Changing an antibody Fv against an InsJ-like helix-turn-helix protein

The starting design was an antibody Fv that laid its three heavy-chain CDR loops and CDR-L3 across a mostly helical surface of the target, the insertion element IS150 protein InsJ-like helix-turn-helix domain-containing protein from Bacillota. All structures and binding effects here were computed, not measured.

Target sequence: MIDMIQKQNILLSYYREGKSQREIEAMTGIARKTISKYIREYEQWRQEVEMSEKHSDIGELIQAIVEAPTYRWT

Starting design: VH: EVQLVESGGGLVQPGGSLRLSCAASGFTSSNLFMHWVRQAPGQGLEWVAYIDSPFGIISYADSVKGRFTISADTSKNTAYLQMNSLRAEDTAVYYCARDLVYTYGGRLYQALRYWGQGTLVTVSS VL: DIQMTQSPSSLSASVGDRVTITCRASQSIGNGLAWYQQKPGKAPKLLIYSASRLQSGVPSRFSGSRSGTDFTLTISSLQPEDFATYYCQQGIFRRLWLTFGQGTKVEIK

Here is the predicted structure of the unmutated complex.
């Protein structure tokens, strides 16, 4: 949950507000490596949704992104 | 059999408002990754707005910023375009379309795979 | 701020002709170029994405290519159903906005 909220705020800053990863790092104190990871995970998810469109459930895909290998919860 | 159906077009005076709807069906996911694209009479295509409903990621063309608002209701599989402060130059057929996201060389791109039939908005005194 | 310049604006051709339409991006768009066909009174239809990949159900007489920022749609042997207006479109995901070329009308004659 905390990671999901943090991810959403980073993604909104990056895409909606057009902020650079460096600007987001300065504003939030979150390491640029972590920001880059969240952006990459979101873009991978968009790809996976497109590739598995016929059988994907959005709730299951959002859950999988939140549970990416660098953090754990079900 | 994917289907997108626009509605809500009509005749409106300058300065007026309209809300367009785009009802989606036939997709396996409840995601709404929707664009609005308009085409003035005898003119080309002009992109208007985009929404990613799961994350609330939104983008607008400069020509409509501050006047138009895109939104989505995933429980109804419907995206909306609220159009305020309408001008004569907003007269167009408005299409909704669902994106196709693809990768090349490690980068992401968008195209528009599925389109609705369009709804006409006429802004005239 | 990416401009997409299509040429020609229109052309006349006969059934069986080879038709070439070009689209130039004002800056690098990578492979983020799509082509659409639109007939009067109808919605656009996706033909090609990623510069050269045919959308499912599109006839093989359609092809696309890229050279730097120059993109080409080719119809190898024009058919009666191909008389339409064609649009190119850039769609770099990072920017979340799309830009269309102004269109190329392909007319019979």
């Amino acid at each position: 949950m905390i990671d999901m909220i943090q991810k959403q705020n980073i993604l909104l800053s990056y895409y909606r507000e057009g902020k650079s990863q460096r600007e987001i790092e300065a504003m939030t104190g979150i390491a640029r490596k972590t920001i880059s990871k969240y952006i990459r995970e979101y873009e991978q998810w968009r790809q996976e949704v497109e590739m598995s469109e016929k059988h994907s459930d959005i709730g299951e895909l959002i859950q999988a992104i939140v549970e990416a290998p660098t953090y754990r919860w079900t | 059999e994917v289907q997108l159906v626009e509605s809500g077009g009509g005749l409106v005076q300058p300065g007026g408002s309209l809300r367009l709807s785009c009802a989606a069906s036939g997709f396996t996911s409840s995601n709404l990754f929707m664009h609005w694209v308009r085409q003035a009479p005898g003119q080309g295509l002009e992109w208007v707005a985009y929404i990613d409903s799961p994350f609330g990621i939104i983008s607008y063309a400069d020509s409509v910023k501050g006047r138009f608002t895109i939104s989505a209701d995933t429980s109804k599989n419907t995206a909306y375009l609220q159009m305020n402060s309408l001008r004569a130059e907003d007269t167009a057929v408005y299409y909704c379309a669902r994106d196709l996201v693809y990768t090349y060389g490690g980068r992401l791109y968008q195209a528009l795979r599925y389109w609705g039939q369009g709804t006409l908005v006429t802004v005239s005194s | 701020d990416i401009q997409m310049t299509q040429s020609p604006s229109s052309l006349s051709a006969s059934v069986g002709d080879r038709v070439t339409i070009t689209c130039r991006a004002s800056q690098s768009i990578g492979n983020g170029l799509a082509w659409y066909q639109q007939k009067p009174g109808k919605a656009p239809k996706l033909l090609i994405y990623s510069a050269s990949r045919l959308q499912s159900g599109v006839p093989s007489r359609f092809s696309g290519s890229r050279s730097g920022t120059d993109f080409t749609l080719t119809i190898s042997s024009l058919q009666p159903e191909d008389f339409a207006t064609y649009y190119c479109q850039q769609g770099i995901f990072r920017r979340l906005w799309l830009t269309f070329g102004q269109g190329t009308k392909v007319e019979i004659k």

Binder residues carry H: or L: for the heavy or light chain, while target residues have no prefix. Numbering is sequential along each chain rather than by an antibody scheme.

At the start, H:F33, H:P54, H:F55 and H:I57 covered a patch including L11, Y15, Y42 and W45, and H:D52 hydrogen-bonded to Y42. H:D99 formed a salt bridge with R46, as did H:R113 with E50. L:F93 and L:L96 rested against Y15, while L:R94 hydrogen-bonded to the backbone of Y14 and K19.

For H:P54A, the predicted outcome was a gain of affinity. Alanine kept proline's contact with W45 in CDR-H2, while in CDR-H1, H:F27 met E53 and the backbones of H:T28 and H:S29 hydrogen-bonded to it. Removing the rigid proline may have let the loops settle more favorably. This variant became the running best.

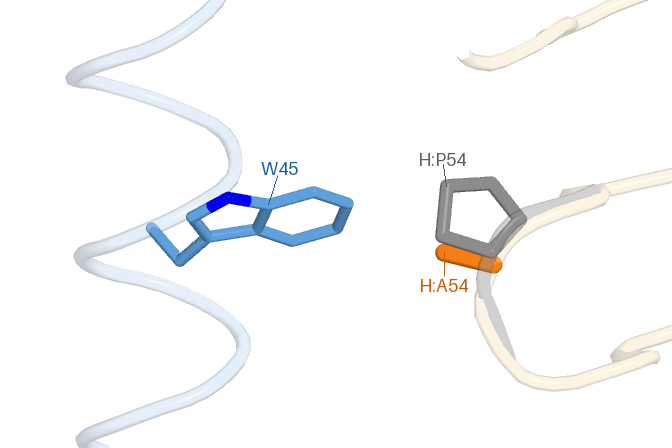
H:P54A beside W45, with the old binder laid onto the new pose, the old side chain gray, the new one orange and the target blue. The close-ups each come from a single predicted structure, whose polar contacts are dashed; only those that persist from model to model count as bonds in the text.

Set against the running best, H:D99Y+L:Y49N was predicted to underperform it by far. No reliable pose emerged. Previously, H:D99 in CDR-H3 had paired with R46, whereas framework residue L:Y49 had no consistent contact. Losing the salt bridge is a plausible cause, though the two changes were not separated. Both were dropped.

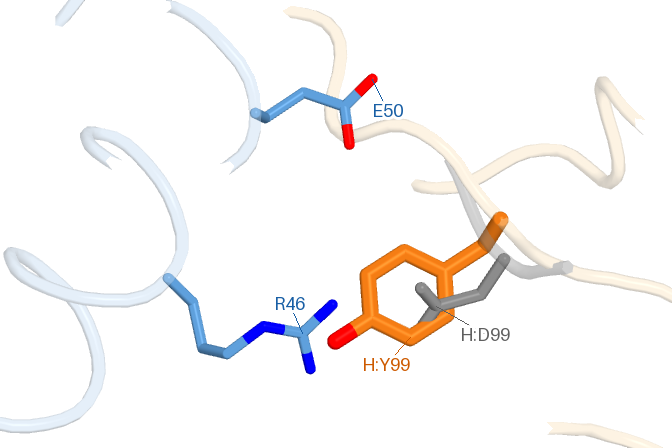
H:D99Y near R46 and E50, with the variant laid onto the earlier pose.

What H:F27Y+H:R113Y did to modelled binding was weaken it. Tyrosine at H:27 only grazed E53, where phenylalanine had packed, and H:113 in CDR-H3 traded its salt bridge with E50 for a hydrogen bond to D57. H:R98 took over E50 but came close to the similarly charged R46, possibly at an electrostatic cost. Neither change was kept.

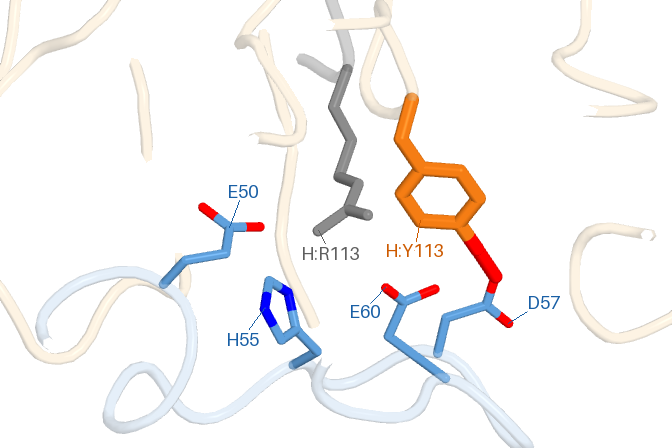
H:R113Y with target residues E50, H55, D57 and E60.

For H:F33Y+H:V101M, the prediction was a loss of affinity. Methionine turned a glancing CDR-H3 contact into packing on R46 and a backbone hydrogen bond to E50. However, tyrosine at H:33 kept only R46, giving up W45 and V49, and CDR-H1 lost its recent contacts with E53. The added hydroxyl may fit poorly against that nonpolar patch, but methionine could share the blame. The pair was discarded.

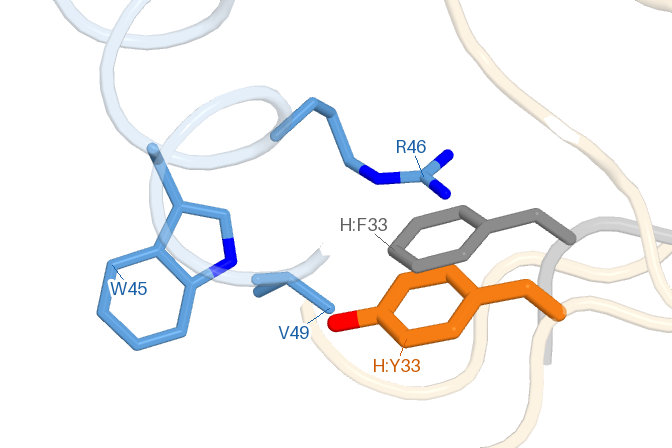
H:F33Y beside W45, R46 and V49.

Compared with the running best, H:D52N+L:R94Y was predicted to underperform it. Asparagine lost aspartate's hydrogen bond to Y42 and merely brushed W45. Tyrosine lost arginine's bonds to Y14 and K19, retaining only a faint contact with P69, and the whole Fv sat differently. One or both original residues probably helped fix its orientation, and both stayed.

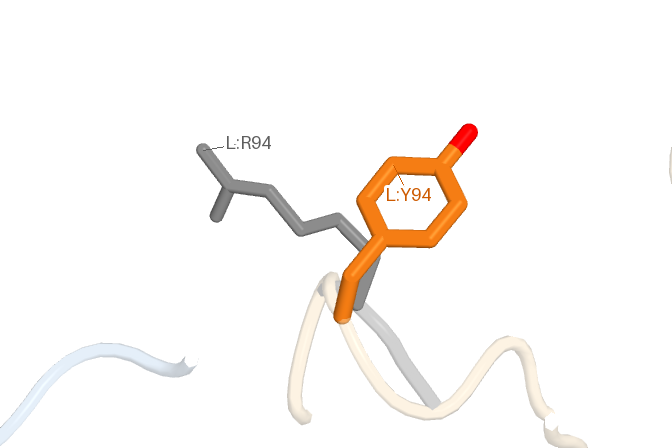
L:R94Y, with the old binder laid onto the new pose and no target residue near enough to draw.

What H:G56L+H:I57L did to predicted binding was strengthen it. Isoleucine at H:57 had lain against Y15 and Y42, while leucine reached L11, L12 and Y42, suggesting that its different branching suited these nonpolar side chains. H:56 exchanged a backbone hydrogen bond to R16 for a light touch on L12, and the backbone of L:R95 gained a bond to that of Y15. Neither leucine can be credited alone, and both joined the running best.

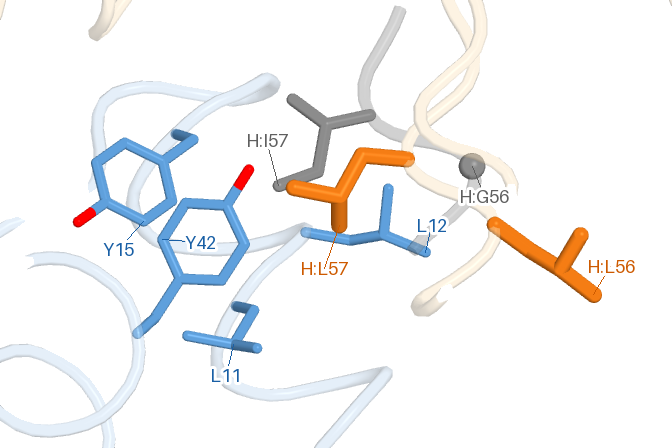
H:G56L+H:I57L among L11, L12, Y15 and Y42.

For H:F55W+L:R95G, the computed outcome was a gain of affinity. Tryptophan in CDR-H2 retained phenylalanine's contacts with M4, K7, L11, Y42 and W45, and added both packing and a backbone hydrogen bond to Q8. Its larger ring may fill this site more completely. Glycine at L:95 preserved the bond to Y15, which needed only the backbone. Their separate contributions are unknown, and both were carried forward.

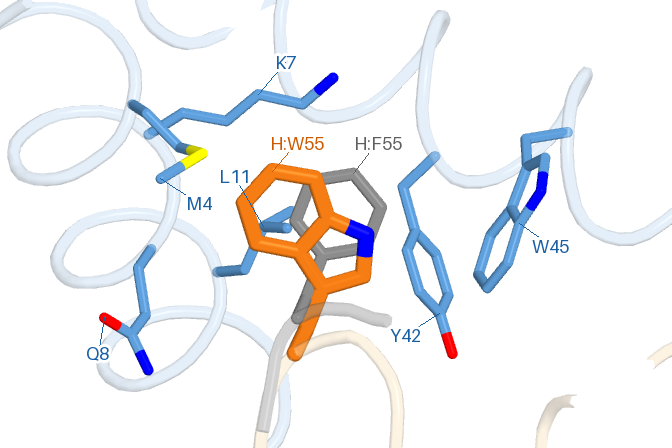
H:F55W among M4, K7, Q8, L11, Y42 and W45.

Against this new running best, H:L57E+L:R53Y was predicted to fall far short. The variant could not be placed with confidence. H:L57 had nestled among L11, L12, Y15 and Y42, while L:R53 in CDR-L2 had no stable partner. Burying a carboxylate among those side chains would strip away its water with little compensation, making that change the likelier cause. Both were rejected.

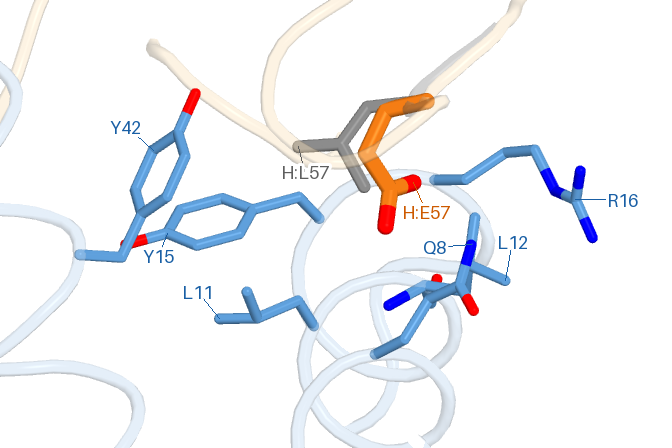
H:L57E near L11, L12, Y15 and Y42, with the variant laid onto the earlier pose.

The expected effect of L:F93Y+L:R94D was to weaken binding. Tyrosine kept the ring contacts with Y15 and Y42 and added hydrogen bonds to Y42 and R46. Aspartate, however, lost arginine's bonds to the backbone of Y14, G18 and K19. A short acid cannot replace a long donor to backbone carbonyls, which may have outweighed the new bonds. The pair was set aside.

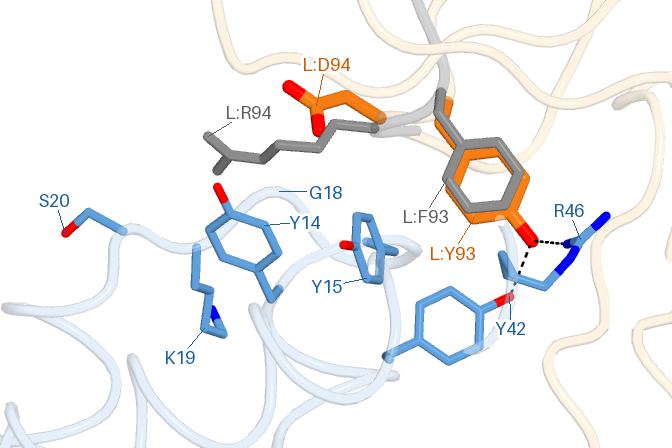
L:F93Y+L:R94D with Y14, Y15, G18, K19, Y42 and R46.

For L:R53T, the predicted outcome was essentially no change in affinity. Neither arginine nor threonine engaged the target steadily, consistent with a position outside the interface. Elsewhere, H:T28 gained a hydrogen bond to S52 and H:F27 left E53. The running best stayed as it was.

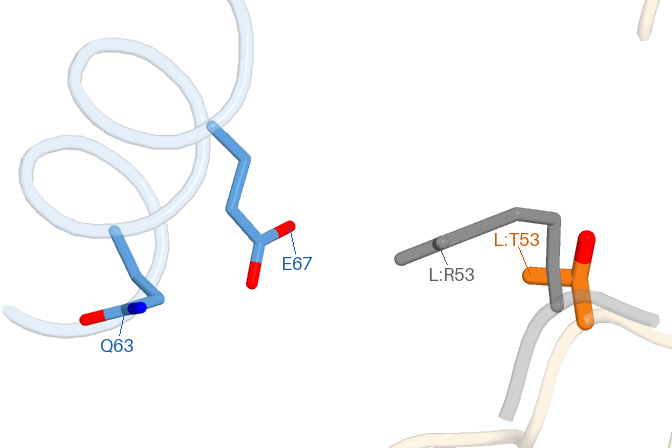
L:R53T with Q63 and E67.

L:S56H roughly matched the running best in predicted binding. Serine in CDR-L2 had skimmed E60, and histidine skimmed D57 instead. Swapping one marginal contact for another apparently mattered little, and serine stayed.

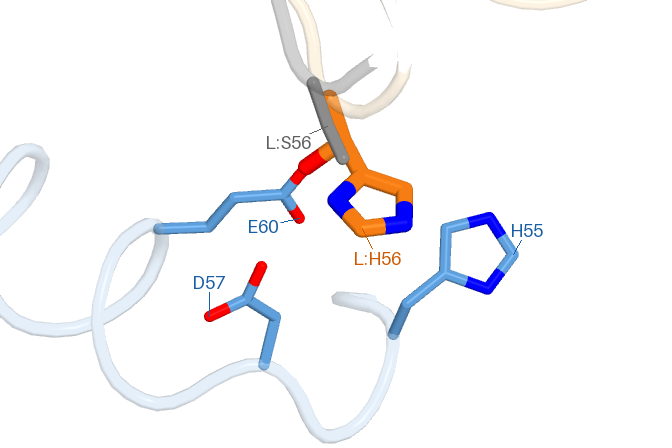
L:S56H with target residues H55, D57 and E60.

What H:L57F+H:D99T did to computed binding was weaken it. Phenylalanine touched the same residues as leucine. Threonine removed an acid from beside E50 but also gave up the salt bridge to R46, and H:Y50 lost its hydrogen bond to that arginine. As with H:D99Y, this suggests that the charge pair mattered, although crowding at H:57 cannot be excluded. Neither change was retained.

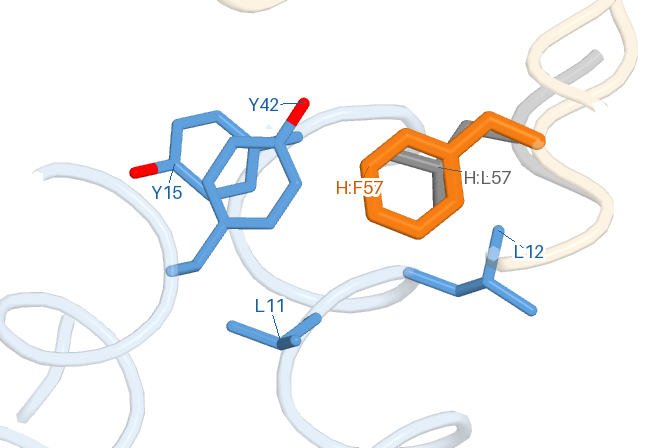
H:L57F among L11, L12, Y15 and Y42.

For H:N31S+H:L56P, the modelled outcome was a loss of affinity. Serine in CDR-H1 lay more closely against W45 than asparagine had. Proline replaced leucine's faint contacts with Q8 and L12 with a backbone hydrogen bond to Q8, but neighboring H:W55 came away from W45. Proline may have constrained CDR-H2 unfavorably, though it was not tested alone. Both changes were dropped.

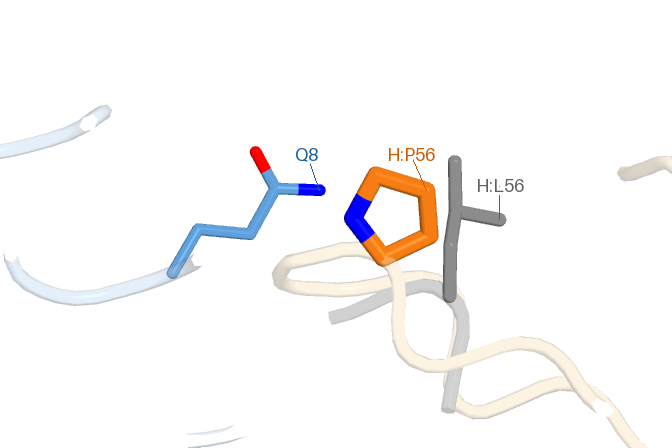
H:L56P beside Q8.

Set against the running best, H:L108F was predicted to be about level. Leucine in CDR-H3 had contacted Y15, Y42 and E43, while phenylalanine lay against E43, R46 and Q47. H:T103 gained a hydrogen bond to Q47 and H:F33 lost V49. The exchanges seemingly balanced, and leucine remained.

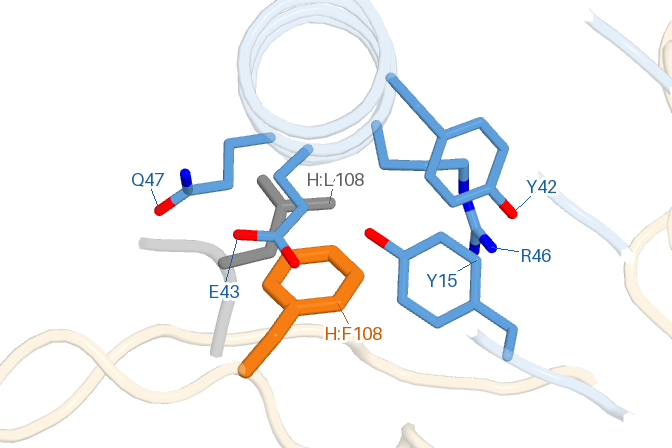
H:L108F with Y15, Y42, E43, R46 and Q47.

What H:N31D+L:L54R did to predicted binding was leave it much as it was. Aspartate, like asparagine, only brushed W45, and L:54 in CDR-L2 had no steady contact with either side chain. A backbone hydrogen bond appeared between H:V101 and Q47 without evident benefit. The pair was not adopted.

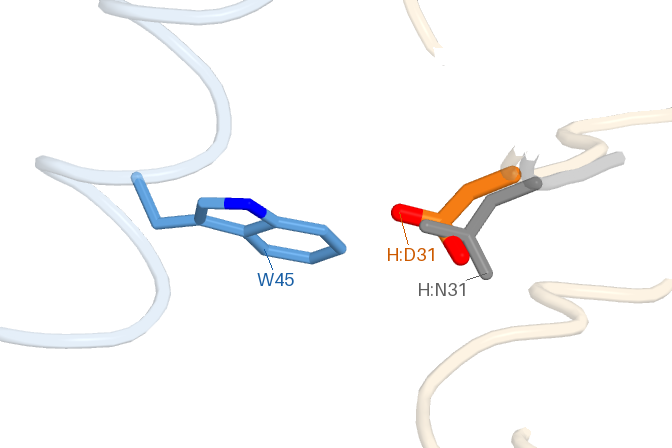
H:N31D beside W45.

The overall best design carried H:P54A+H:F55W+H:G56L+H:I57L+L:R95G. Its predicted binding was far better than that of the starting design, although confidence in its modelled interface was only moderate.

Final design: VH: EVQLVESGGGLVQPGGSLRLSCAASGFTSSNLFMHWVRQAPGQGLEWVAYIDSAWLLISYADSVKGRFTISADTSKNTAYLQMNSLRAEDTAVYYCARDLVYTYGGRLYQALRYWGQGTLVTVSS VL: DIQMTQSPSSLSASVGDRVTITCRASQSIGNGLAWYQQKPGKAPKLLIYSASRLQSGVPSRFSGSRSGTDFTLTISSLQPEDFATYYCQQGIFRGLWLTFGQGTKVEIK

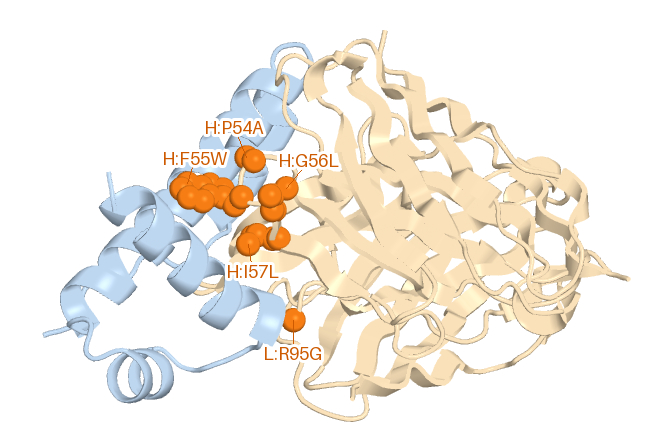
The final complex, with the target pale blue, the binder pale orange and side chains that differ from the start as orange spheres.

Against this target, the predictions favor close nonpolar packing over L11, L12, Y15, Y42 and W45. CDR-H2 supplies much of it, with a small alanine at H:54, a large tryptophan at H:55 and leucine at H:57, supported by phenylalanines at H:33 and L:93 and either leucine or phenylalanine at H:108. Around that patch, they favor specific polar partners: an acid at H:99 for R46, aspartate at H:52 for Y42, and arginine at L:94 for the backbone of Y14, G18 and K19. L:95 can contribute through its backbone alone, and the changes tried in CDR-L2 offered no gain.

The predictions argue against a charge at H:57, proline at H:54 or H:56, and removing those polar partners, and they give reason for caution with tyrosine at H:27, H:33 or H:113. Most of these preferences are inferred from paired changes. Several variants gained hydrogen bonds yet lost predicted affinity, so any new contact should be weighed against what the variant gives up.